Minibinder design against a MaoC-like domain-containing protein

The surface that the binder covers on this MaoC-like domain-containing protein from Alphaproteobacteria centers on the edge of a beta strand. Aromatic and aliphatic side chains from that strand and nearby helices form a nonpolar patch, with a basic loop to one side. The 69-residue minibinder pairs its second strand with the edge, lays its first helix over the patch and meets the basic loop with an acidic loop of its own. Every structure here is a model, and every statement about binding is a prediction drawn from one, with nothing measured.

Target sequence: MVTGERSWFDDLVVGEVQRSRTLTVDRDAMLDYARRYDPWDFHVDEAAATQSHFGGLIASGGYTISLSYILGHETMAKDGKPWAFLGGFDWQLKFQKPVRAGDALTLTDTILELTPSRKGGRGIVKFRREMWNQAGEVVLSIDIVGLVASRG

Starting binder: SIVPEIQIRPLDDSPDSFEVRMTNHPLNENGEEEDPDDADEEEYGELYEAQAEFNEFLLGVSPAIFLNS

A model of the two together, with the target as the first chain:
């Protein structure tokens, strides 16, 4: 049960964009994650990574996703009020560019479609989450179809 | 009921780009897909469990799974 003020399905508008703060990728945190969960050479060993196709260390996909969850607390909201999100039925994640230590990452959530429930009490939201680097490139894109509760 | 499905594929010839998709299929008693709008409170709990399972899968997601052939 989520308490406090919420942004309800009724408050959402197609085309609205919410933007997070910018987060700088911490090298030590990136490496610590990789050593624990994803210890491929190109994630943990700079010399091996430099020799690889990637040309240097890159973040684990899972670490990049964890950063999107952190920033997502700011974008899955309206006027500082978290969406009354009930769950997702479809999650399409596209890892489009490598993430590296020192990258400055910003997240946006854009509402693409809103479909009110036939029964009331909720609606279906399709939204696009995009993580942008300092060069204005999308490094991770996530299209989500989920449910948000209506004001009641 | 909710039946999760996870798919992973490369986006292009580059090992830098790939897609992971999780679809939660709401099924009726006959195994037929139903409208997500018809999901009930029990199915909300199933969505939560499917998301937790997907998050565990994502912990180690890496383009390396396409490089090892």
């Amino acid at each position: 049960m989520v308490t406090g003020e919420r942004s309800w399905f009724d408050d959402l508008v197609v085309g609205e964009v919410q933007r997070s703060r910018t987060l700088t990728v911490d090298r030590d945190a990136m490496l610590d994650y990789a050593r624990r969960y994803d210890p491929w050479d190109f994630h943990v060993d700079e010399a091996a990574a430099t020799q690889s196709h990637f040309g240097g260390l890159i973040a684990s996909g899972g670490y990049t996703i964890s950063l999107s969850y952190i920033l997502g607390h700011e974008t899955m909201a309206k006027d500082g009020k978290p969406w009354a999100f009930l769950g997702g039925f479809d999650w399409q994640l596209k890892f489009q560019k490598p993430v590296r230590a020192g990258d400055a990452l910003t997240l946006t959530d854009t509402i693409l479609e809103l479909t009110p429930s036939r029964k009331g009490g909720r609606g279906i939201v399709k939204f696009r989450r995009e993580m942008w680097n300092q060069a204005g490139e999308v490094v991770l894109s996530i299209d989500i179809v989920g449910l948000v509760a209506s004001r009641g | 009921s909710i039946v999760p499905e996870i798919q992973i594929r490369p986006l292009d010839d580059s090992p830098d780009s790939f897609e992971v998709r999780m679809t939660n299929h709401p099924l009726n008693e006959n195994g037929e897909e139903e409208d997500p709008d018809d999901a009930d409170e029990e199915e909300y709990g199933e969505l939560y469990e499917a998301q937790a399972e997907f998050n565990e899968f994502l912990l180690g997601v890496s383009p390396a799974i396409f490089l090892n052939s």

Each round makes replacements in the incumbent, meaning the best binder so far, and is compared with it.

Round 1 makes P36->Y + Y44->I + N55->L, and computed binding goes up. In the acidic loop, Y36 keeps the proline's contact with target F89 and also reaches V145. In the first helix, I44 retains target L147 but gives up the tyrosine's contacts with L86 and R122, including a hydrogen bond to the latter. L55 rests against target Y69 without the asparagine's hydrogen bond, and binder Q51 loses its hold on target W91. Nonpolar fit may outweigh the lost hydrogen bonds, though no one replacement can be credited. All three carry forward.

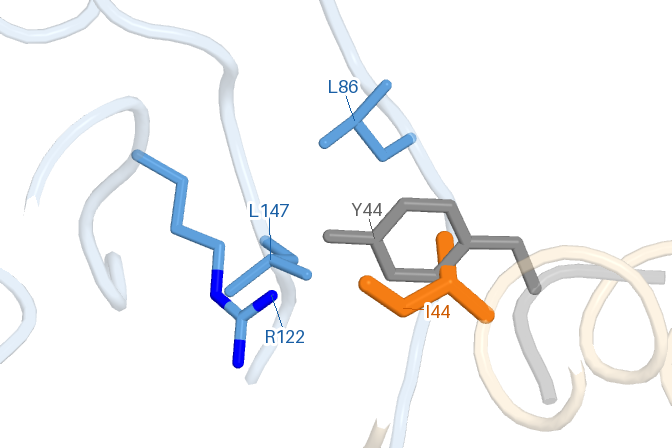
Y44->I, with the old side chain in gray, the new one in orange and target L86, R122 and L147 in blue. These views use one predicted model apiece and draw its polar contacts as dashes; a bond that most other predictions lack is treated as absent in the text.

Round 2 brings I8->A + E43->D + Y48->R + Q51->F, and the modelled interaction gets stronger. Binder position 8 in the first strand and positions 43 and 48 in the first helix have no lasting target contact before or after. Further along that helix, Q51 only grazes target W91, whereas F51 lies against both Y69 and W91. A ring joining two target aromatics is the likeliest explanation, although it is not tested alone. The variant becomes the incumbent.

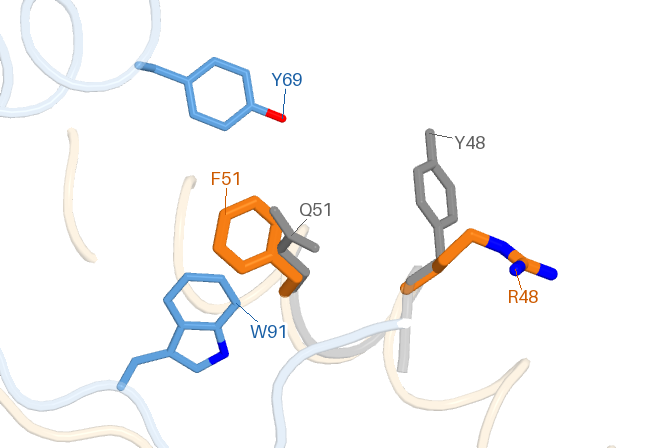
Q51->F and Y48->R, with target Y69 and W91.

With M22->S in round 3, computed binding goes down. This second-strand residue keeps its backbone hydrogen bond to target W91, but the short serine loses the methionine's side-chain contact with it. Less cover for the tryptophan is a plausible cost. A backbone hydrogen bond from binder A39 to target K119 also disappears. M22 stays.

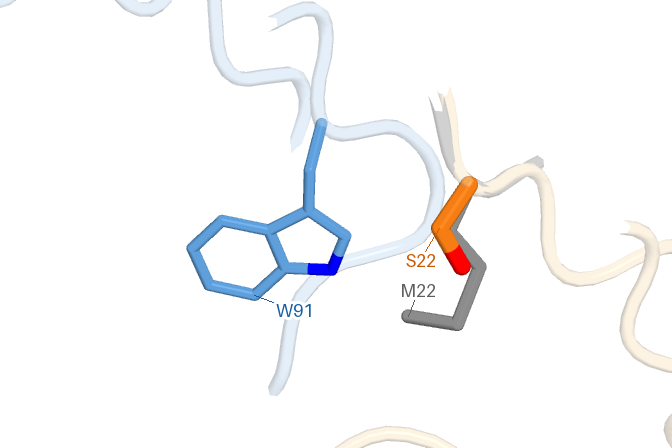
M22->S beside target W91.

Round 4 tries N24->W, and the modelled interaction gets much weaker. In the incumbent, N24 of the second strand hydrogen-bonds to the backbones of target G88 and F89 and sits against F89. The variant cannot be placed reliably on the target, so its contacts are unknown. Tryptophan may simply be too bulky this close to the target backbone, and N24 is kept.

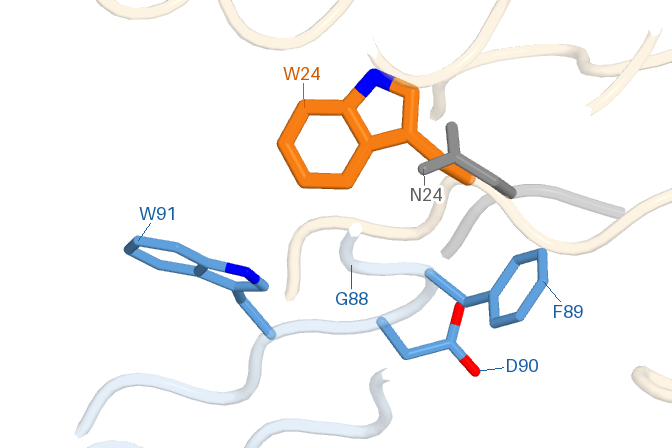
N24->W with target G88, F89, D90 and W91.

Round 5 combines N24->D + D37->V + D38->E + G60->R, and computed binding drops sharply. Again there is no dependable model of the complex. In the incumbent, binder D37 hydrogen-bonds to target S117 and forms salt bridges with R118 and R122, while binder D38 also pairs with target R118. Binder G60, ending the first helix, only brushes target Y37 and D38. Valine cannot supply the charge of D37, but the change at binder N24 or the bulk of R60 could matter too. The incumbent stands.

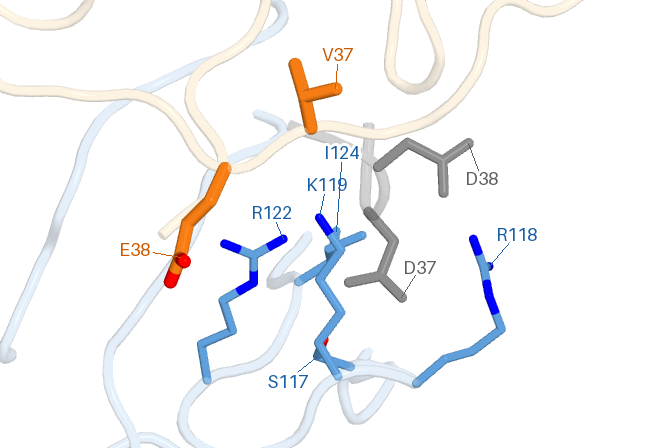
D37->V and D38->E, laid onto the earlier design's pose, with target S117, R118, K119, R122 and I124.

In round 6, S17->V + M22->S + D38->S weakens the modelled interaction. In the loop before the second strand, V17 trades a hydrogen bond to the backbone of target Q96 for simple contact with that residue. Binder S38 keeps its backbone bond to target K119 but loses the salt bridge to R118. S22 still touches target W91 this time, and a hydrogen bond from binder N24 shifts from target G88 to F89. The lost charge pair may contribute, though M22->S is unfavorable even alone. Nothing carries forward.

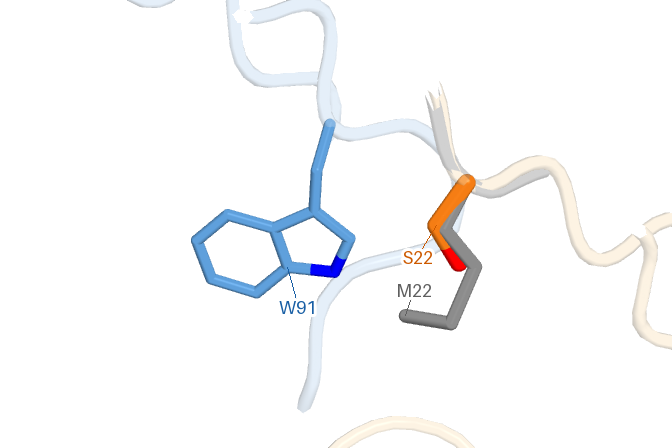
M22->S and target W91.

Round 7 is V20->M alone, and computed binding goes down steeply. This second-strand position keeps its backbone pairing with target L93, and methionine even adds side-chain contact there. Elsewhere binder E19 and R21 no longer lie against target Q92, R21 gains contact with target D90, and binder I44 leaves target L86. The longer side chain may disturb the seating of the strand, and valine's branched shape suits a strand well. V20 remains.

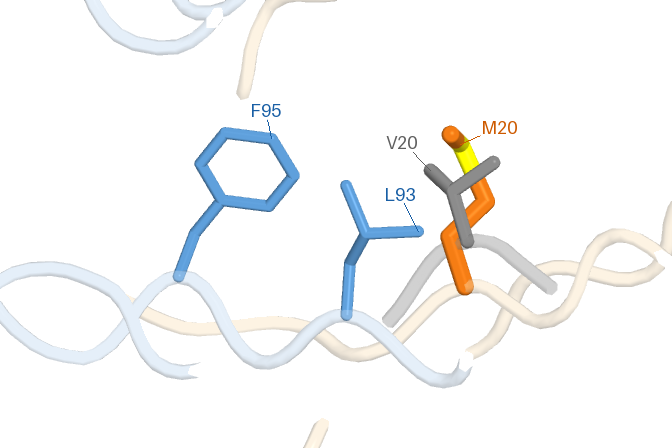
V20->M with target L93 and F95.

Round 8 makes P10->R + M22->S + D40->T, and computed binding is about unchanged. Binder position 10, in the first strand, has no stable target contact either way, and loop position 40 loses only a faint touch on target K119. S22 keeps both backbone pairing and contact with target W91. The bond from binder N24 shifts as in round 6, and binder D37 loses its salt bridge to target R122. The contacts do not explain why serine is tolerated in this combination. The incumbent is retained.

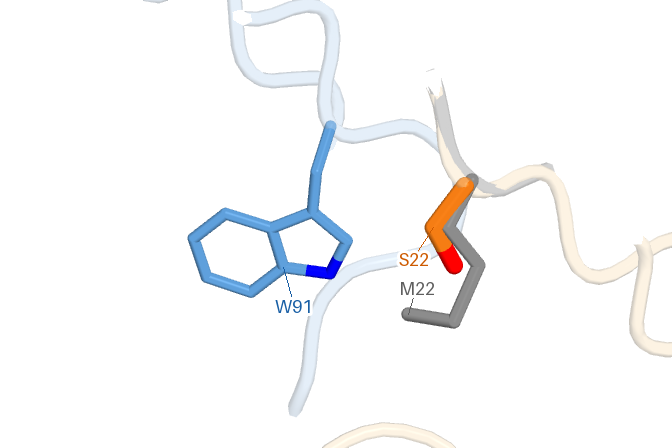
M22->S next to target W91.

With S17->Q + Y36->F + F51->Y + L67->E in round 9, the modelled interaction holds about level. Binder Q17 touches target Q96 in place of a hydrogen bond, and F36 keeps target F89 and V145 while adding D90. Y51 stays against target W91 and now meets Y69 through a hydrogen bond. In the second helix, E67 gives up a marginal contact with target F42. Positions 36 and 51 seem to accept either ring, although offsetting effects are possible. The set is not adopted.

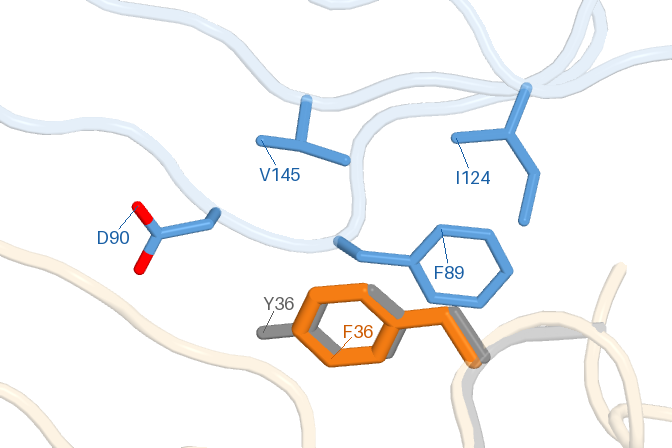
Y36->F among target F89, D90, I124 and V145.

Round 10 tests Y36->H, and computed binding goes down. Histidine still meets target F89 but no longer reaches V145, and binder A39 loses its backbone bond to target K119. A smaller, more polar ring probably covers this nonpolar spot less well than tyrosine or phenylalanine. Y36 stays.

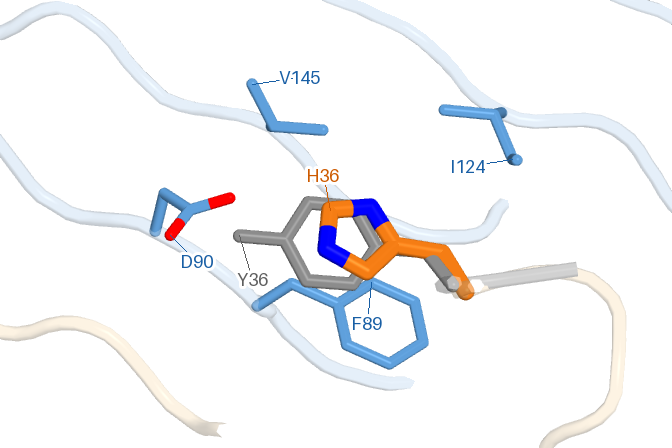
Y36->H among target F89, D90, I124 and V145.

In round 11, Q7->T makes the modelled interaction stronger. Neither residue at this first-strand position has a persistent contact with the target. Elsewhere, binder R48 gains a hydrogen bond to the backbone of target L86, and binder A39 loses its bond to target K119. Threonine favors strands and might steady the fold, but the contacts offer no direct explanation. T7 joins the incumbent.

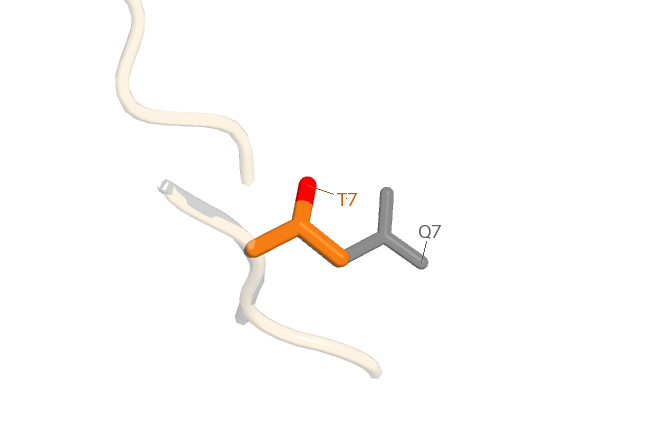
Q7->T, with no target residue near enough to draw.

Round 12 applies E19->Y + T23->K + F54->Y + S62->K, and computed binding falls a long way. On the second strand, Y19 preserves the contacts with target Q92 and K94, but K23 loses the threonine's hydrogen bond to target D90 and forms no salt bridge in return. In the first helix, Y54 keeps target L93 and loses W91. Loop residue K62 loses the serine's hydrogen bond to target H43. Binder L11, P15 and L58 also shed contacts, though P26 gains one with target F89. Long lysines may fit poorly where small hydroxyl groups were bonding, but the causes cannot be separated. The variant is dropped.

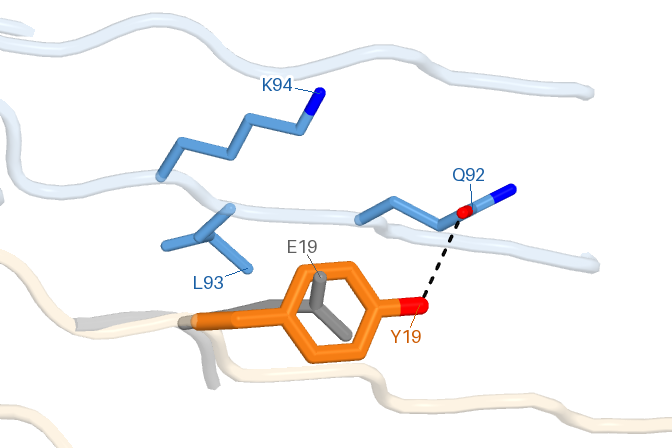
E19->Y with target Q92, L93 and K94.

Round 13 makes S17->V + M22->S + N30->D, and the modelled interaction gets far weaker. V17 touches target Q96 as the incumbent's serine now does, S22 keeps its pairing and contact with target W91, and loop position 30 stays off the interface. The only contact lost is the hydrogen bond from binder T23 to target D90, which hardly accounts for so large a fall. The incumbent stays as it is.

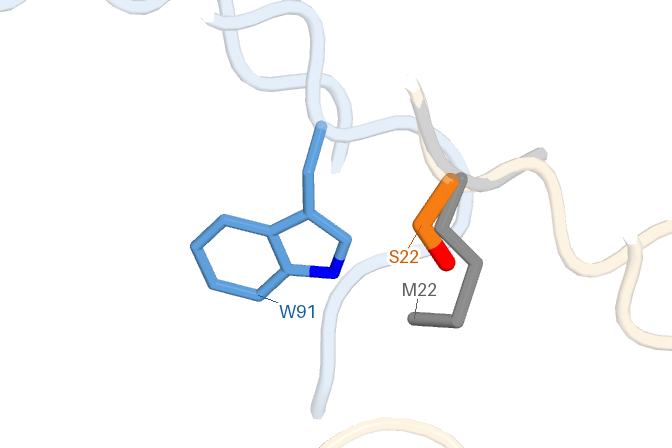
M22->S shown with target W91.

Round 14 takes S17->V by itself, and computed binding stays about the same. Serine and valine both lie against target Q96, and no other contact changes. This suggests that the fall in round 13 comes from M22->S, N30->D or the combination. S17 is kept.

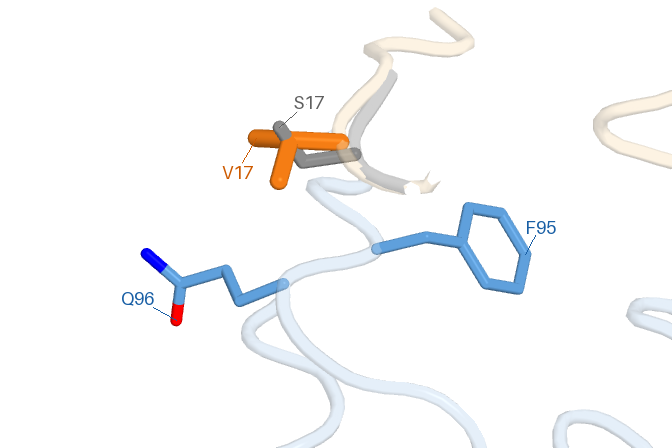
S17->V with target F95 and Q96.

In round 15, F18->V + E19->L + L47->N sends computed binding far down. In the incumbent's second strand, F18 pairs with and lies against target F95, while E19 hydrogen-bonds to target Q92 and touches K94. From the first helix, L47 covers target G87, G88 and F89. The variant has no trustworthy bound arrangement. Shrinking one nonpolar side chain and making another polar are plausible causes, as is removing the glutamate. None is adopted.

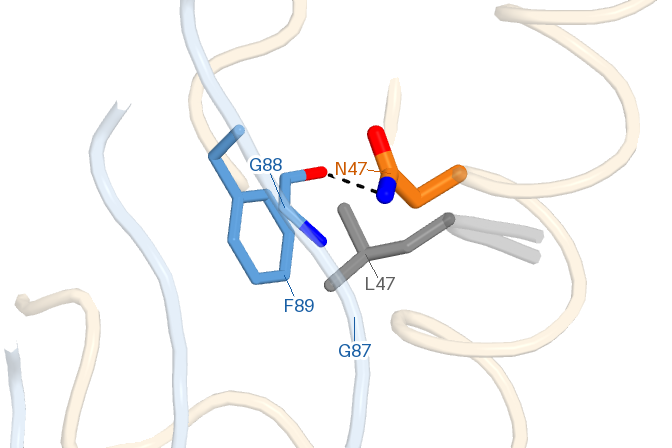
L47->N with target G87, G88 and F89.

Round 16 introduces M22->F + V61->R + S62->N, and the modelled interaction weakens greatly. F22 keeps the methionine's contacts with target W91. In the loop between the binder's helices, R61 loses the valine's backbone hydrogen bond to target G61 and its contacts with G61 and F95. N62 loses the bond to target H43 and only skims target D38. Other contacts rearrange, with binder V20, P26 and Y36 gaining some and P15, I44 and L58 losing some. Detachment of the loop is the likeliest cause, though it is not isolated. The incumbent holds.

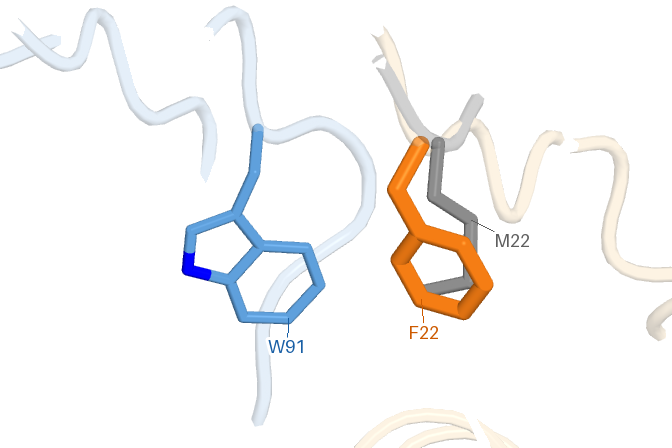
M22->F beside target W91.

Round 17 makes P26->V, and computed binding goes up. The incumbent's proline, in the second strand, has no steady contact with the target, while valine settles against target F89. This added nonpolar contact, perhaps helped by valine's preference for strands, appears to outweigh losing binder P15's contact with target H53 and binder D37's backbone bond to target K119. V26 carries forward.

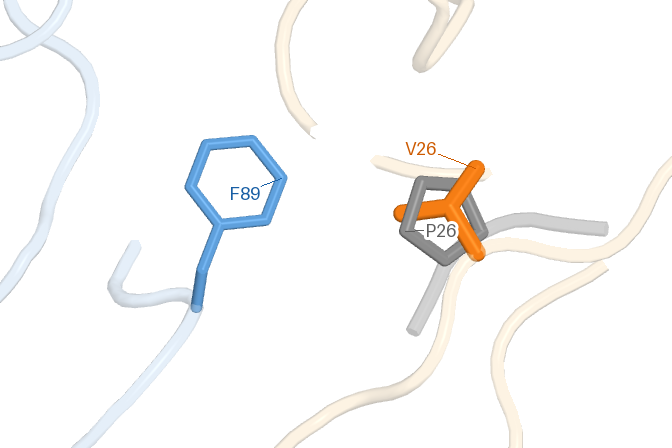
P26->V beside target F89.

The design from round 17 is the best overall. It carries Q7->T + I8->A + P26->V + P36->Y + E43->D + Y44->I + Y48->R + Q51->F + N55->L. Its computed binding is far stronger than that of the starting binder, and its interface is predicted with confidence.

Final binder: SIVPEITARPLDDSPDSFEVRMTNHVLNENGEEEDYDDADEEDIGELREAFAEFLEFLLGVSPAIFLNS

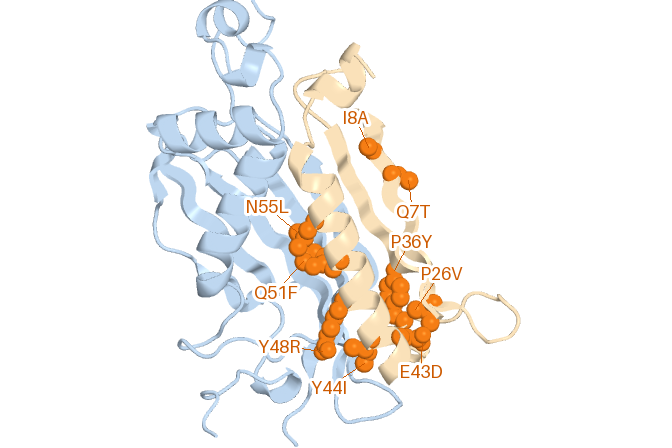
The whole final complex, with the target in pale blue, the binder in pale orange and the side chains that differ from the start as orange spheres.

Against this target, the predictions favor a binder strand whose positions 18, 20, 22 and 24 pair with the backbone of target F95, L93, W91 and F89. Single replacements support valine over methionine at 20, methionine over serine at 22, asparagine over tryptophan at 24 and valine over proline at 26. They also favor threonine at 7, away from the interface.

Around that strand, the predictions favor nonpolar cover: tyrosine or perhaps phenylalanine at binder 36 for target F89 and V145, an aromatic ring at 51 for target Y69 and W91, and hydrophobic side chains at binder 18, 44, 47, 54, 55 and 61. The favored polar contacts come from binder D37 and D38 at the basic loop, and from small hydroxyl side chains at 23 and 62 facing target D90 and H43. Most of these preferences rest on grouped replacements and are less certain. The changes to avoid are extra bulk at binder 20 or 24, histidine at 36 and, more tentatively, loss of the loop's acidic residues, a polar residue at 47, or long basic side chains at 23, 61 and 62.